Scientist: The target is a bacterial protein containing the N-terminal domain of the phosphoserine phosphatase RsbU, and the binder is a 92-residue helical minibinder.

Target sequence: MEKTGLCYEYVDLLRDYLESPEELDLYNASLLGKEFIRKGIGPEDIIEMHYKSIRKIFEEICPADEKDAFLKSFRILLEVMMAYGMAYKHYLDSVVPGSGR

Starting binder: KKLEEEIEEVFEEMEELFEEAEDDEDVKVVLAAVKQLRKLWRKVEEEAEELEDDDDEEVEEAKRFFRHWNKVLPKLLKLFIKLYKKFLKKKK

What is the site like?

Colleague: It is mostly helical. Target I47, F70, L71, F74, L78, M81 and M82 form a hydrophobic stretch, flanked by charged E66, K67 and D68 at one end and by Y88, K89 and L92 at the other. The binder covers it mainly with its second and third helices. All structures and effects here come from prediction, with no experiment to confirm them.

Scientist: Each design is compared with the parent, the best binder so far. What happens with L40->N, F80->Y and F87->L?

Colleague: The design ranks worse, so the starting binder remains the parent. Binder L40 lies against target M82, G85 and M86, whereas asparagine only grazes the methionines. Binder Y80 gains a hydrogen bond to target H50, but L87 loses target K67. A polar residue in the methionine patch is a plausible cost, though the swaps are not separated.

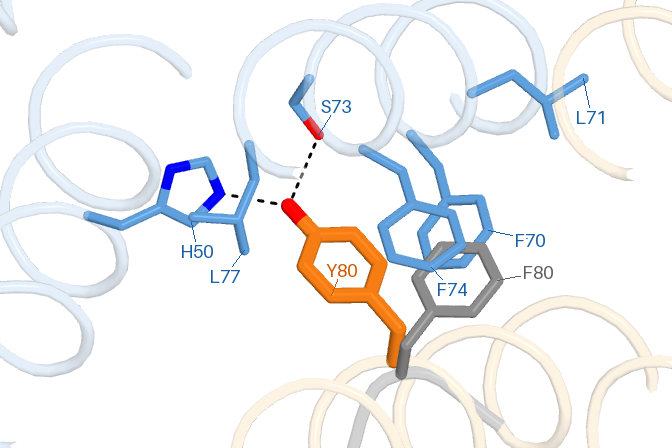
F80->Y near target H50, F70 and F74, with the old side chain gray, the new one orange and target residues blue. These views use one predicted model apiece and draw its polar contacts as dashes; only those that persist from model to model count as bonds in the text.

Scientist: And D26->T, E47->M and L79->F?

Colleague: Predicted affinity is higher, and this becomes the parent. In the binder's second helix, D26 and E47 sit near like charges, target D68 and D93. Threonine gives up a salt bridge to target K72 but hydrogen-bonds to D68, while methionine rests along target K89, L92 and D93. Binder F79 reaches target Y51, where leucine has no stable contact. Less repulsion and more packing may both contribute.

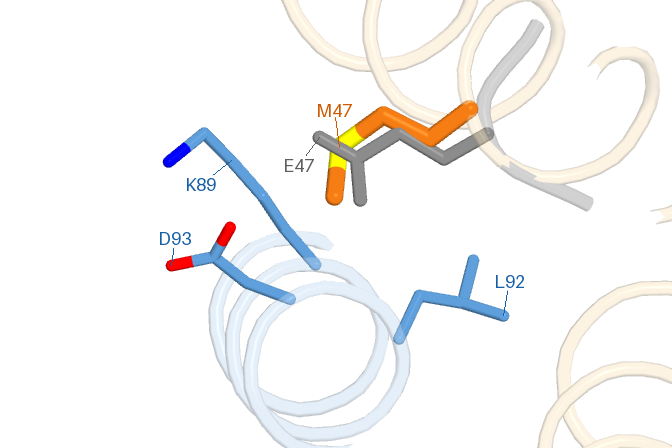
E47->M beside target K89, L92 and D93.

Scientist: What about F65->L, H68->T and V72->L in the third helix?

Colleague: That underperforms in silico. Binder H68 hydrogen-bonds to target E44, while threonine merely brushes target P43. Binder L72 also loses target E44, and L65 loses target Y91. The weaker hold around E44 is a likely cause.

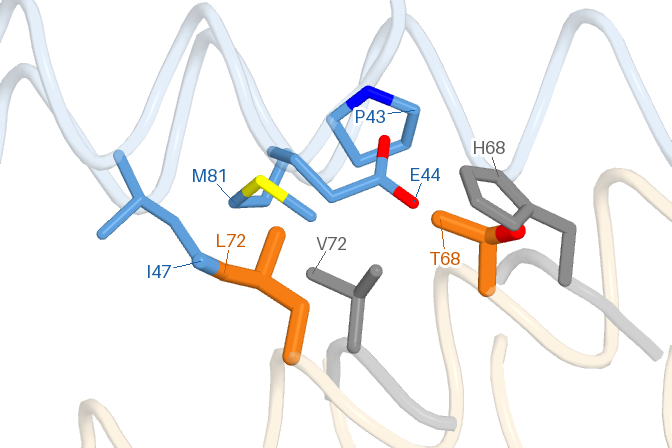
V72->L and H68->T near target P43, E44 and I47.

Scientist: How does A62->L with F65->L and W69->Y fare?

Colleague: It ranks lower. Binder L62 keeps alanine's partners, target Y91 and L92, while binder L65 and E61 lose Y91. Binder Y69 hydrogen-bonds to the backbone of target M81 but leaves target G85, which tryptophan covers. The new bond apparently does not offset the other changes.

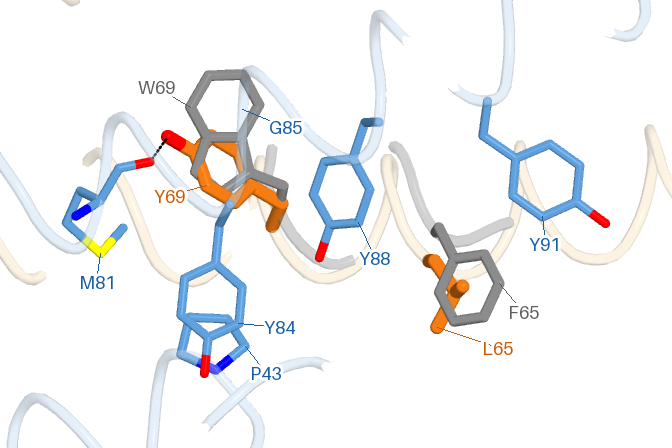
W69->Y and F65->L near target M81, Y84, Y88 and Y91.

Scientist: And F65->L alone?

Colleague: The ranking is about the same, and the parent stays. Leucine keeps target Y88, while both it and binder E61 lose target Y91. Those Y91 contacts seem dispensable, which points to the accompanying swaps in the previous two designs.

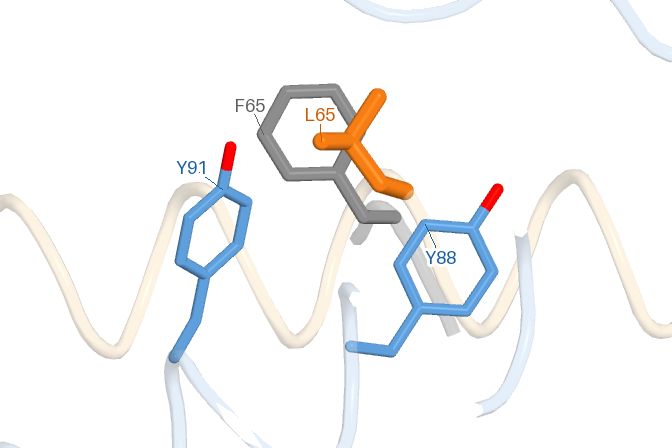
F65->L beside target Y88 and Y91.

Scientist: What does A48->V do in the second helix?

Colleague: Its predicted effect is positive, and it is carried forward. Alanine and valine both just skim target L92, so the direct contact explains little. Elsewhere, binder W41 meets target G85, and binder V44 and F66 meet target Y88, while some contacts with Y91 and L92 go. Valine may subtly change how the helices sit.

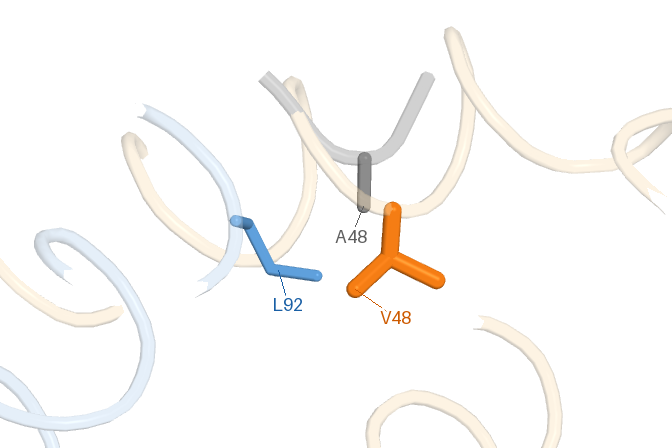
A48->V near target L92.

Scientist: How about A21->D, K75->R and L83->I?

Colleague: The design ranks level with the parent and is not kept. Binder D21, in a loop, adds a salt bridge to target K67. Position 75 stays clear of the target, and isoleucine at 83 touches target F70 as leucine does. A salt bridge on a loop may be too exposed to add much.

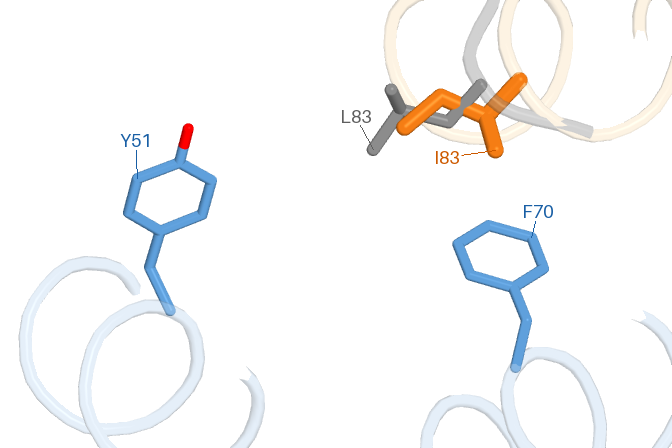
L83->I near target Y51 and F70.

Scientist: And F79->Y?

Colleague: Predicted affinity is essentially unchanged, so phenylalanine stays. Either ring lies against target Y51, and the added hydroxyl finds no partner on the target.

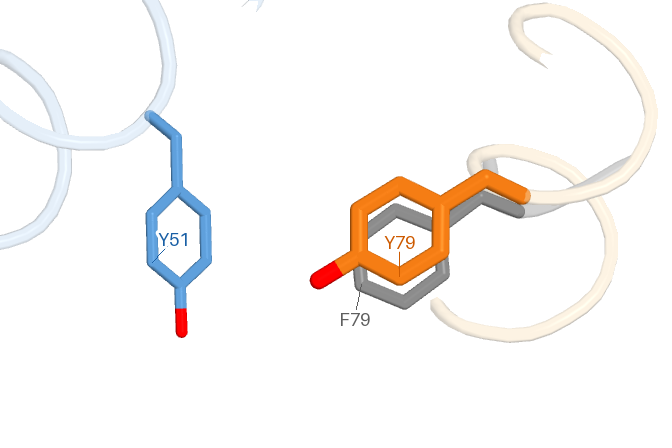
F79->Y beside target Y51.

Scientist: What comes of H68->R?

Colleague: It ranks worse. Histidine contacts target P43 and hydrogen-bonds to target E44, whereas arginine makes a salt bridge to E44 but leaves P43. The contacts that arrive with A48->V also disappear. In this parent, charge pairing seems not to repay the lost packing.

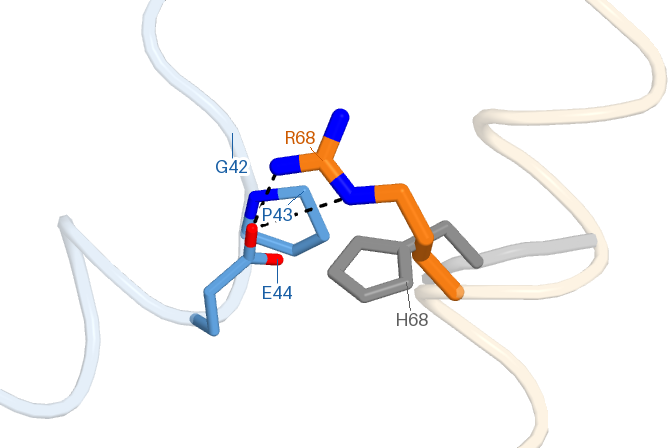
H68->R near target G42, P43 and E44.

Scientist: What about Q36->H, L51->Q and F87->V?

Colleague: There is no clear predicted effect, and the parent stands. Binder H36 sits more firmly on target M82. Binder Q51, in a loop, trades contact with target V96 for a hydrogen bond to the backbone of target L92, and binder V87 loses target F70. Small gains and losses may cancel.

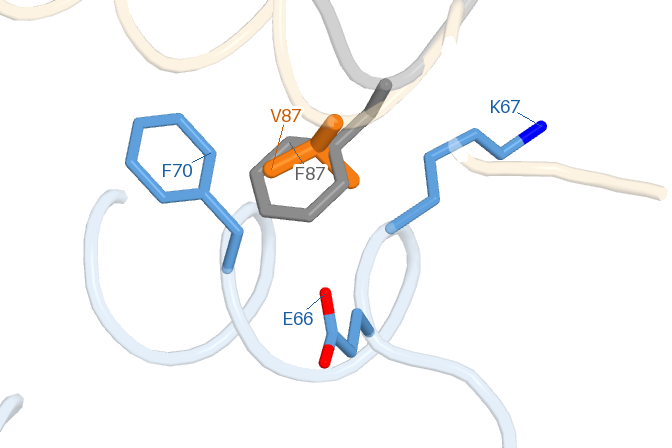
F87->V near target E66, K67 and F70.

Scientist: And T26->V?

Colleague: Predicted affinity is far lower. Valine is about the size of threonine and still touches target L71, now with K72 as well, but it has no hydroxyl to bond with target D68. That hydrogen bond therefore looks important, although contacts also shift elsewhere.

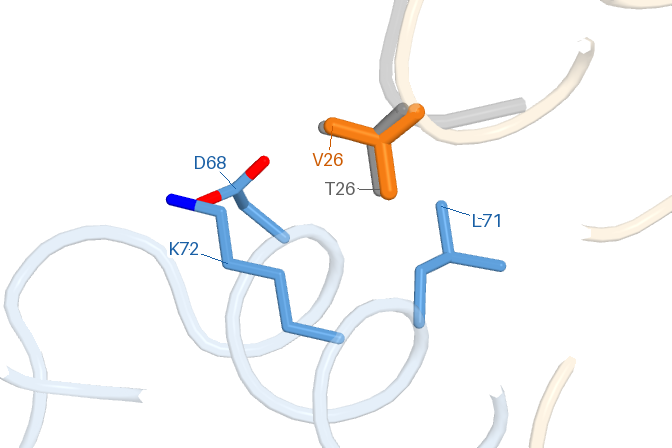
T26->V near target D68, L71 and K72.

Scientist: How do F80->G, Y84->Q and F87->W fare?

Colleague: They underperform heavily in silico. Binder F80 rests on target F74, and binder Y84 on target K67 and L71, but glycine and glutamine hardly reach those partners. Binder W87 keeps phenylalanine's contacts. Removing two rings probably leaves this surface poorly filled, and glycine may also destabilize the helix.

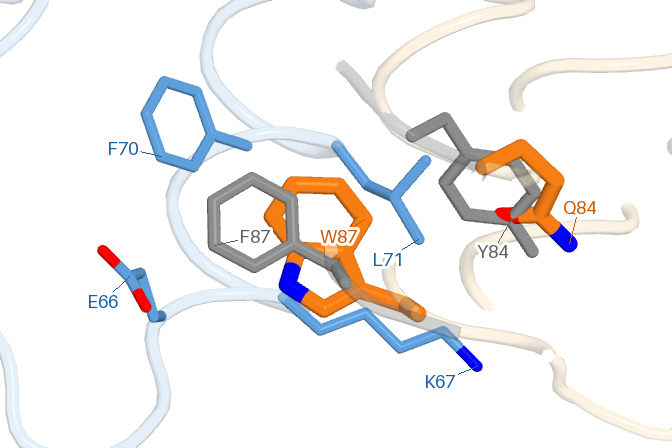
F87->W and Y84->Q near target E66, K67, F70 and L71.

Scientist: What about F80->T?

Colleague: The predicted effect is negative. Threonine keeps target F74, adds F70 and hydrogen-bonds to target Y51, while binder W41 and W69 lose target G85 and Y88, respectively. The local contacts do not explain the drop, though a small, branched side chain may fill the space less well than a ring.

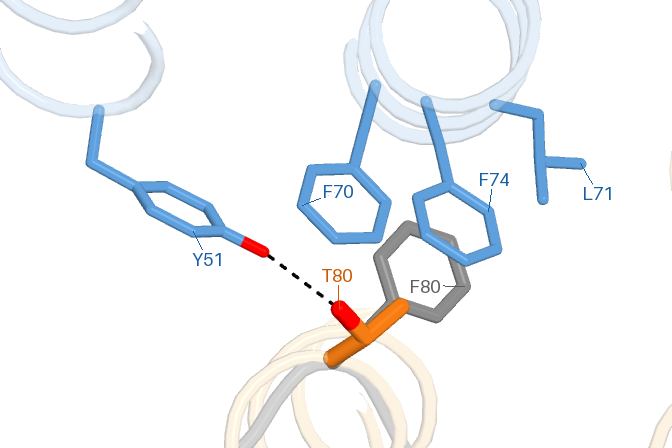
F80->T near target Y51, F70 and F74.

Scientist: And W69->V?

Colleague: That ranks lower. The binder's tryptophan spans target P43, I46, M81, Y84 and Y88, and valine retains only P43. The breadth of the indole ring appears to matter here.

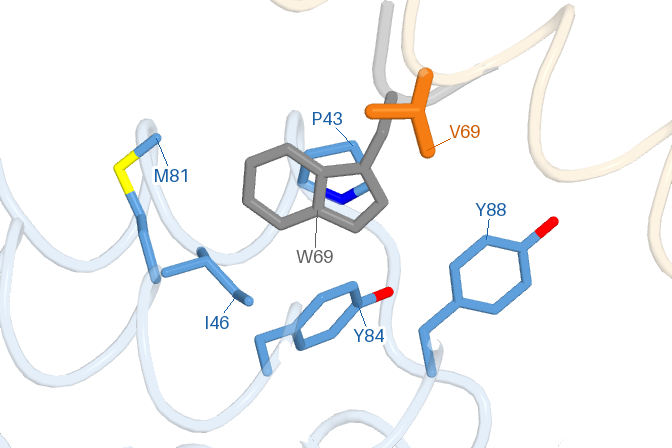
W69->V near target P43, I46, M81, Y84 and Y88.

Scientist: What does Y84->L do on the binder?

Colleague: It ranks much worse. Tyrosine lies along target K67 and L71, while leucine contacts target F70 and F74 instead. Glutamine also fails to cover K67 and L71, so the position seems to need tyrosine's reach and flat face, beyond simple hydrophobicity.

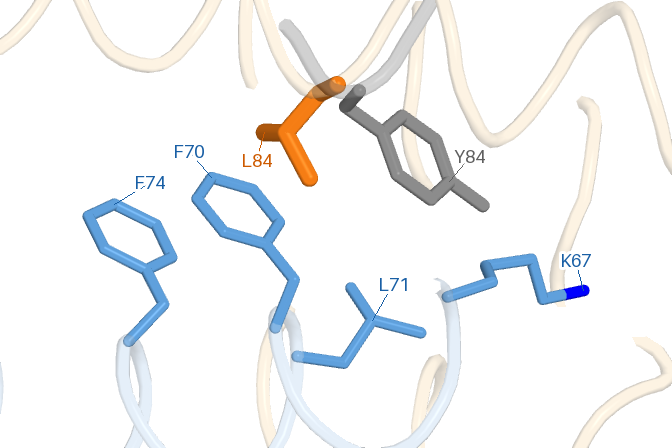
Y84->L near target K67, F70, L71 and F74.

Scientist: How about L40->N, V72->A and F87->Y?

Colleague: Predicted affinity is much lower. Binder L40 covers target M82, G85, M86 and K89, but asparagine keeps only M86. Binder A72 and Y87 retain their predecessors' partners. Both designs containing L40->N rank below their parents, which casts suspicion on it, although it never appears alone.

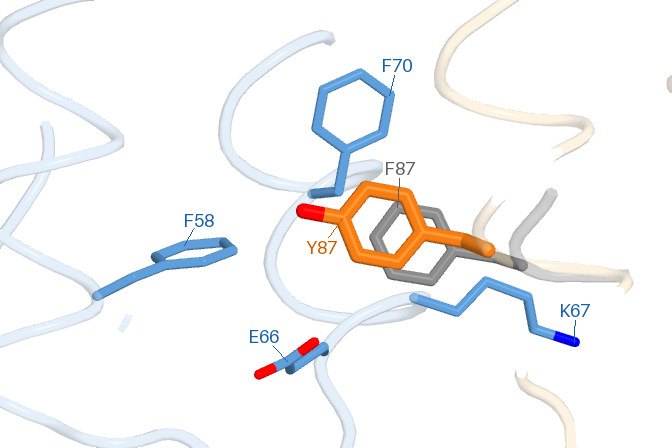
F87->Y near target E66, K67 and F70.

Scientist: And F65->L, H68->R and F80->Y together?

Colleague: This outperforms the parent in silico and replaces it. Binder Y80 keeps target F74 and hydrogen-bonds to target H50 and S73. Binder R68 forms its salt bridge to target E44 while staying on P43, which binder L65 now touches too. The new hydrogen bonds are an appealing explanation, but F80->Y is never isolated and also occurs in a lower-ranking design. Since F65->L alone is neutral and H68->R alone is unfavorable, context probably matters.

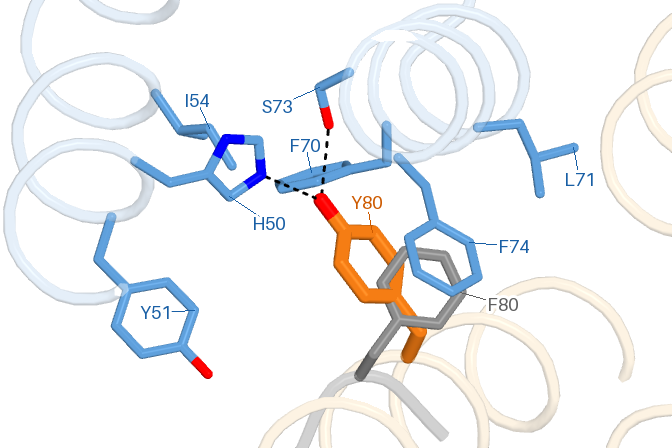
F80->Y near target H50, S73 and F74.

Scientist: What happens with V44->Y, W69->Y and L76->M?

Colleague: The design ranks worse. Binder V44 touches target Y88, but tyrosine there finds no lasting contact. Binder Y69 again bonds to the backbone of target M81, while losing P43, and binder M76 loses target Y51. Any of these packing losses could contribute.

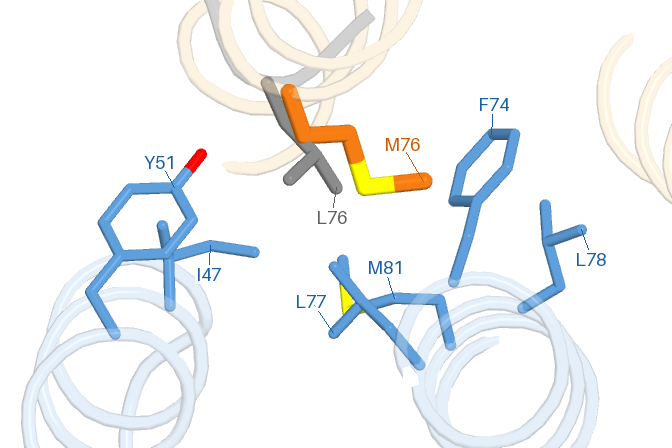
L76->M near target I47, Y51, L77 and M81.

Scientist: And L51->M, R68->F and L73->V?

Colleague: The predicted effect is strongly negative. Binder F68 keeps target P43 but cannot pair with target E44, and binder L65 and W69 slip off P43. Binder M51 settles on target L92, while V73 loses leucine's faint contact with target M81. Leaving E44 without its polar partner is a likely cost, though the swaps share the outcome.

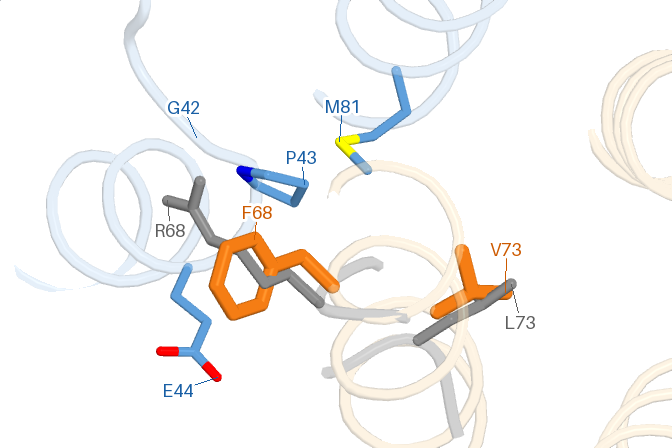
R68->F and L73->V near target P43, E44 and M81.

Scientist: Which design is best overall?

Colleague: The one carrying D26->T, E47->M, A48->V, F65->L, H68->R, L79->F and F80->Y. It ranks far above the start, and its interface is predicted with confidence.

Final binder: KKLEEEIEEVFEEMEELFEEAEDDETVKVVLAAVKQLRKLWRKVEEMVEELEDDDDEEVEEAKRLFRRWNKVLPKLLKFYIKLYKKFLKKKK

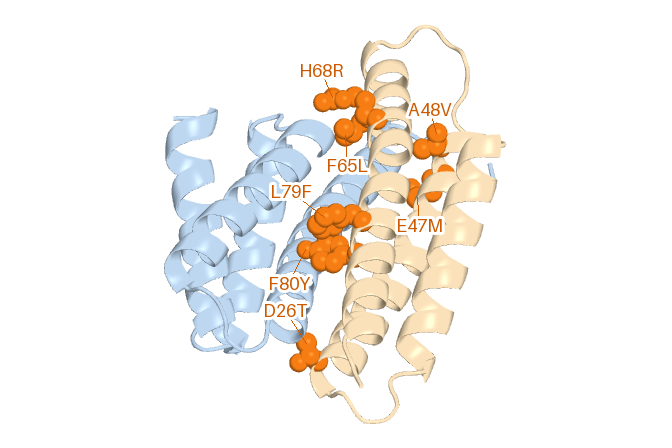
The whole final complex, with the target pale blue, the binder pale orange and side chains that differ from the start as orange spheres.

Scientist: So what does this target want from a binder?

Colleague: The predictions favor a broad hydrophobic face with well-placed polar partners. The clearest preferences, supported by single swaps, are binder T26 bonding to target D68, binder Y84 lying along target K67 and L71, binder W69 spanning target P43, M81 and Y84, and an aromatic ring at binder 80 against target F74. Valine is favored over alanine at binder 48, apparently indirectly.

Combined swaps suggest leucine at binder 40 for the target's methionines, uncharged methionine at 47 near target D93, a ring at 79 for target Y51, and a hydroxyl at 80 for target H50 and S73. Target E44 seems to want histidine or arginine at binder 68, with contact to P43 preserved. Binder 65 accepts leucine or phenylalanine.

The predictions argue against shrinking the aromatic residues at binder 69, 80 and 84 or losing the hydroxyl at 26, and more tentatively against a polar residue at 40 or acidic residues facing target D68 and D93. A new hydrogen bond or salt bridge seems most useful when the packing around it survives.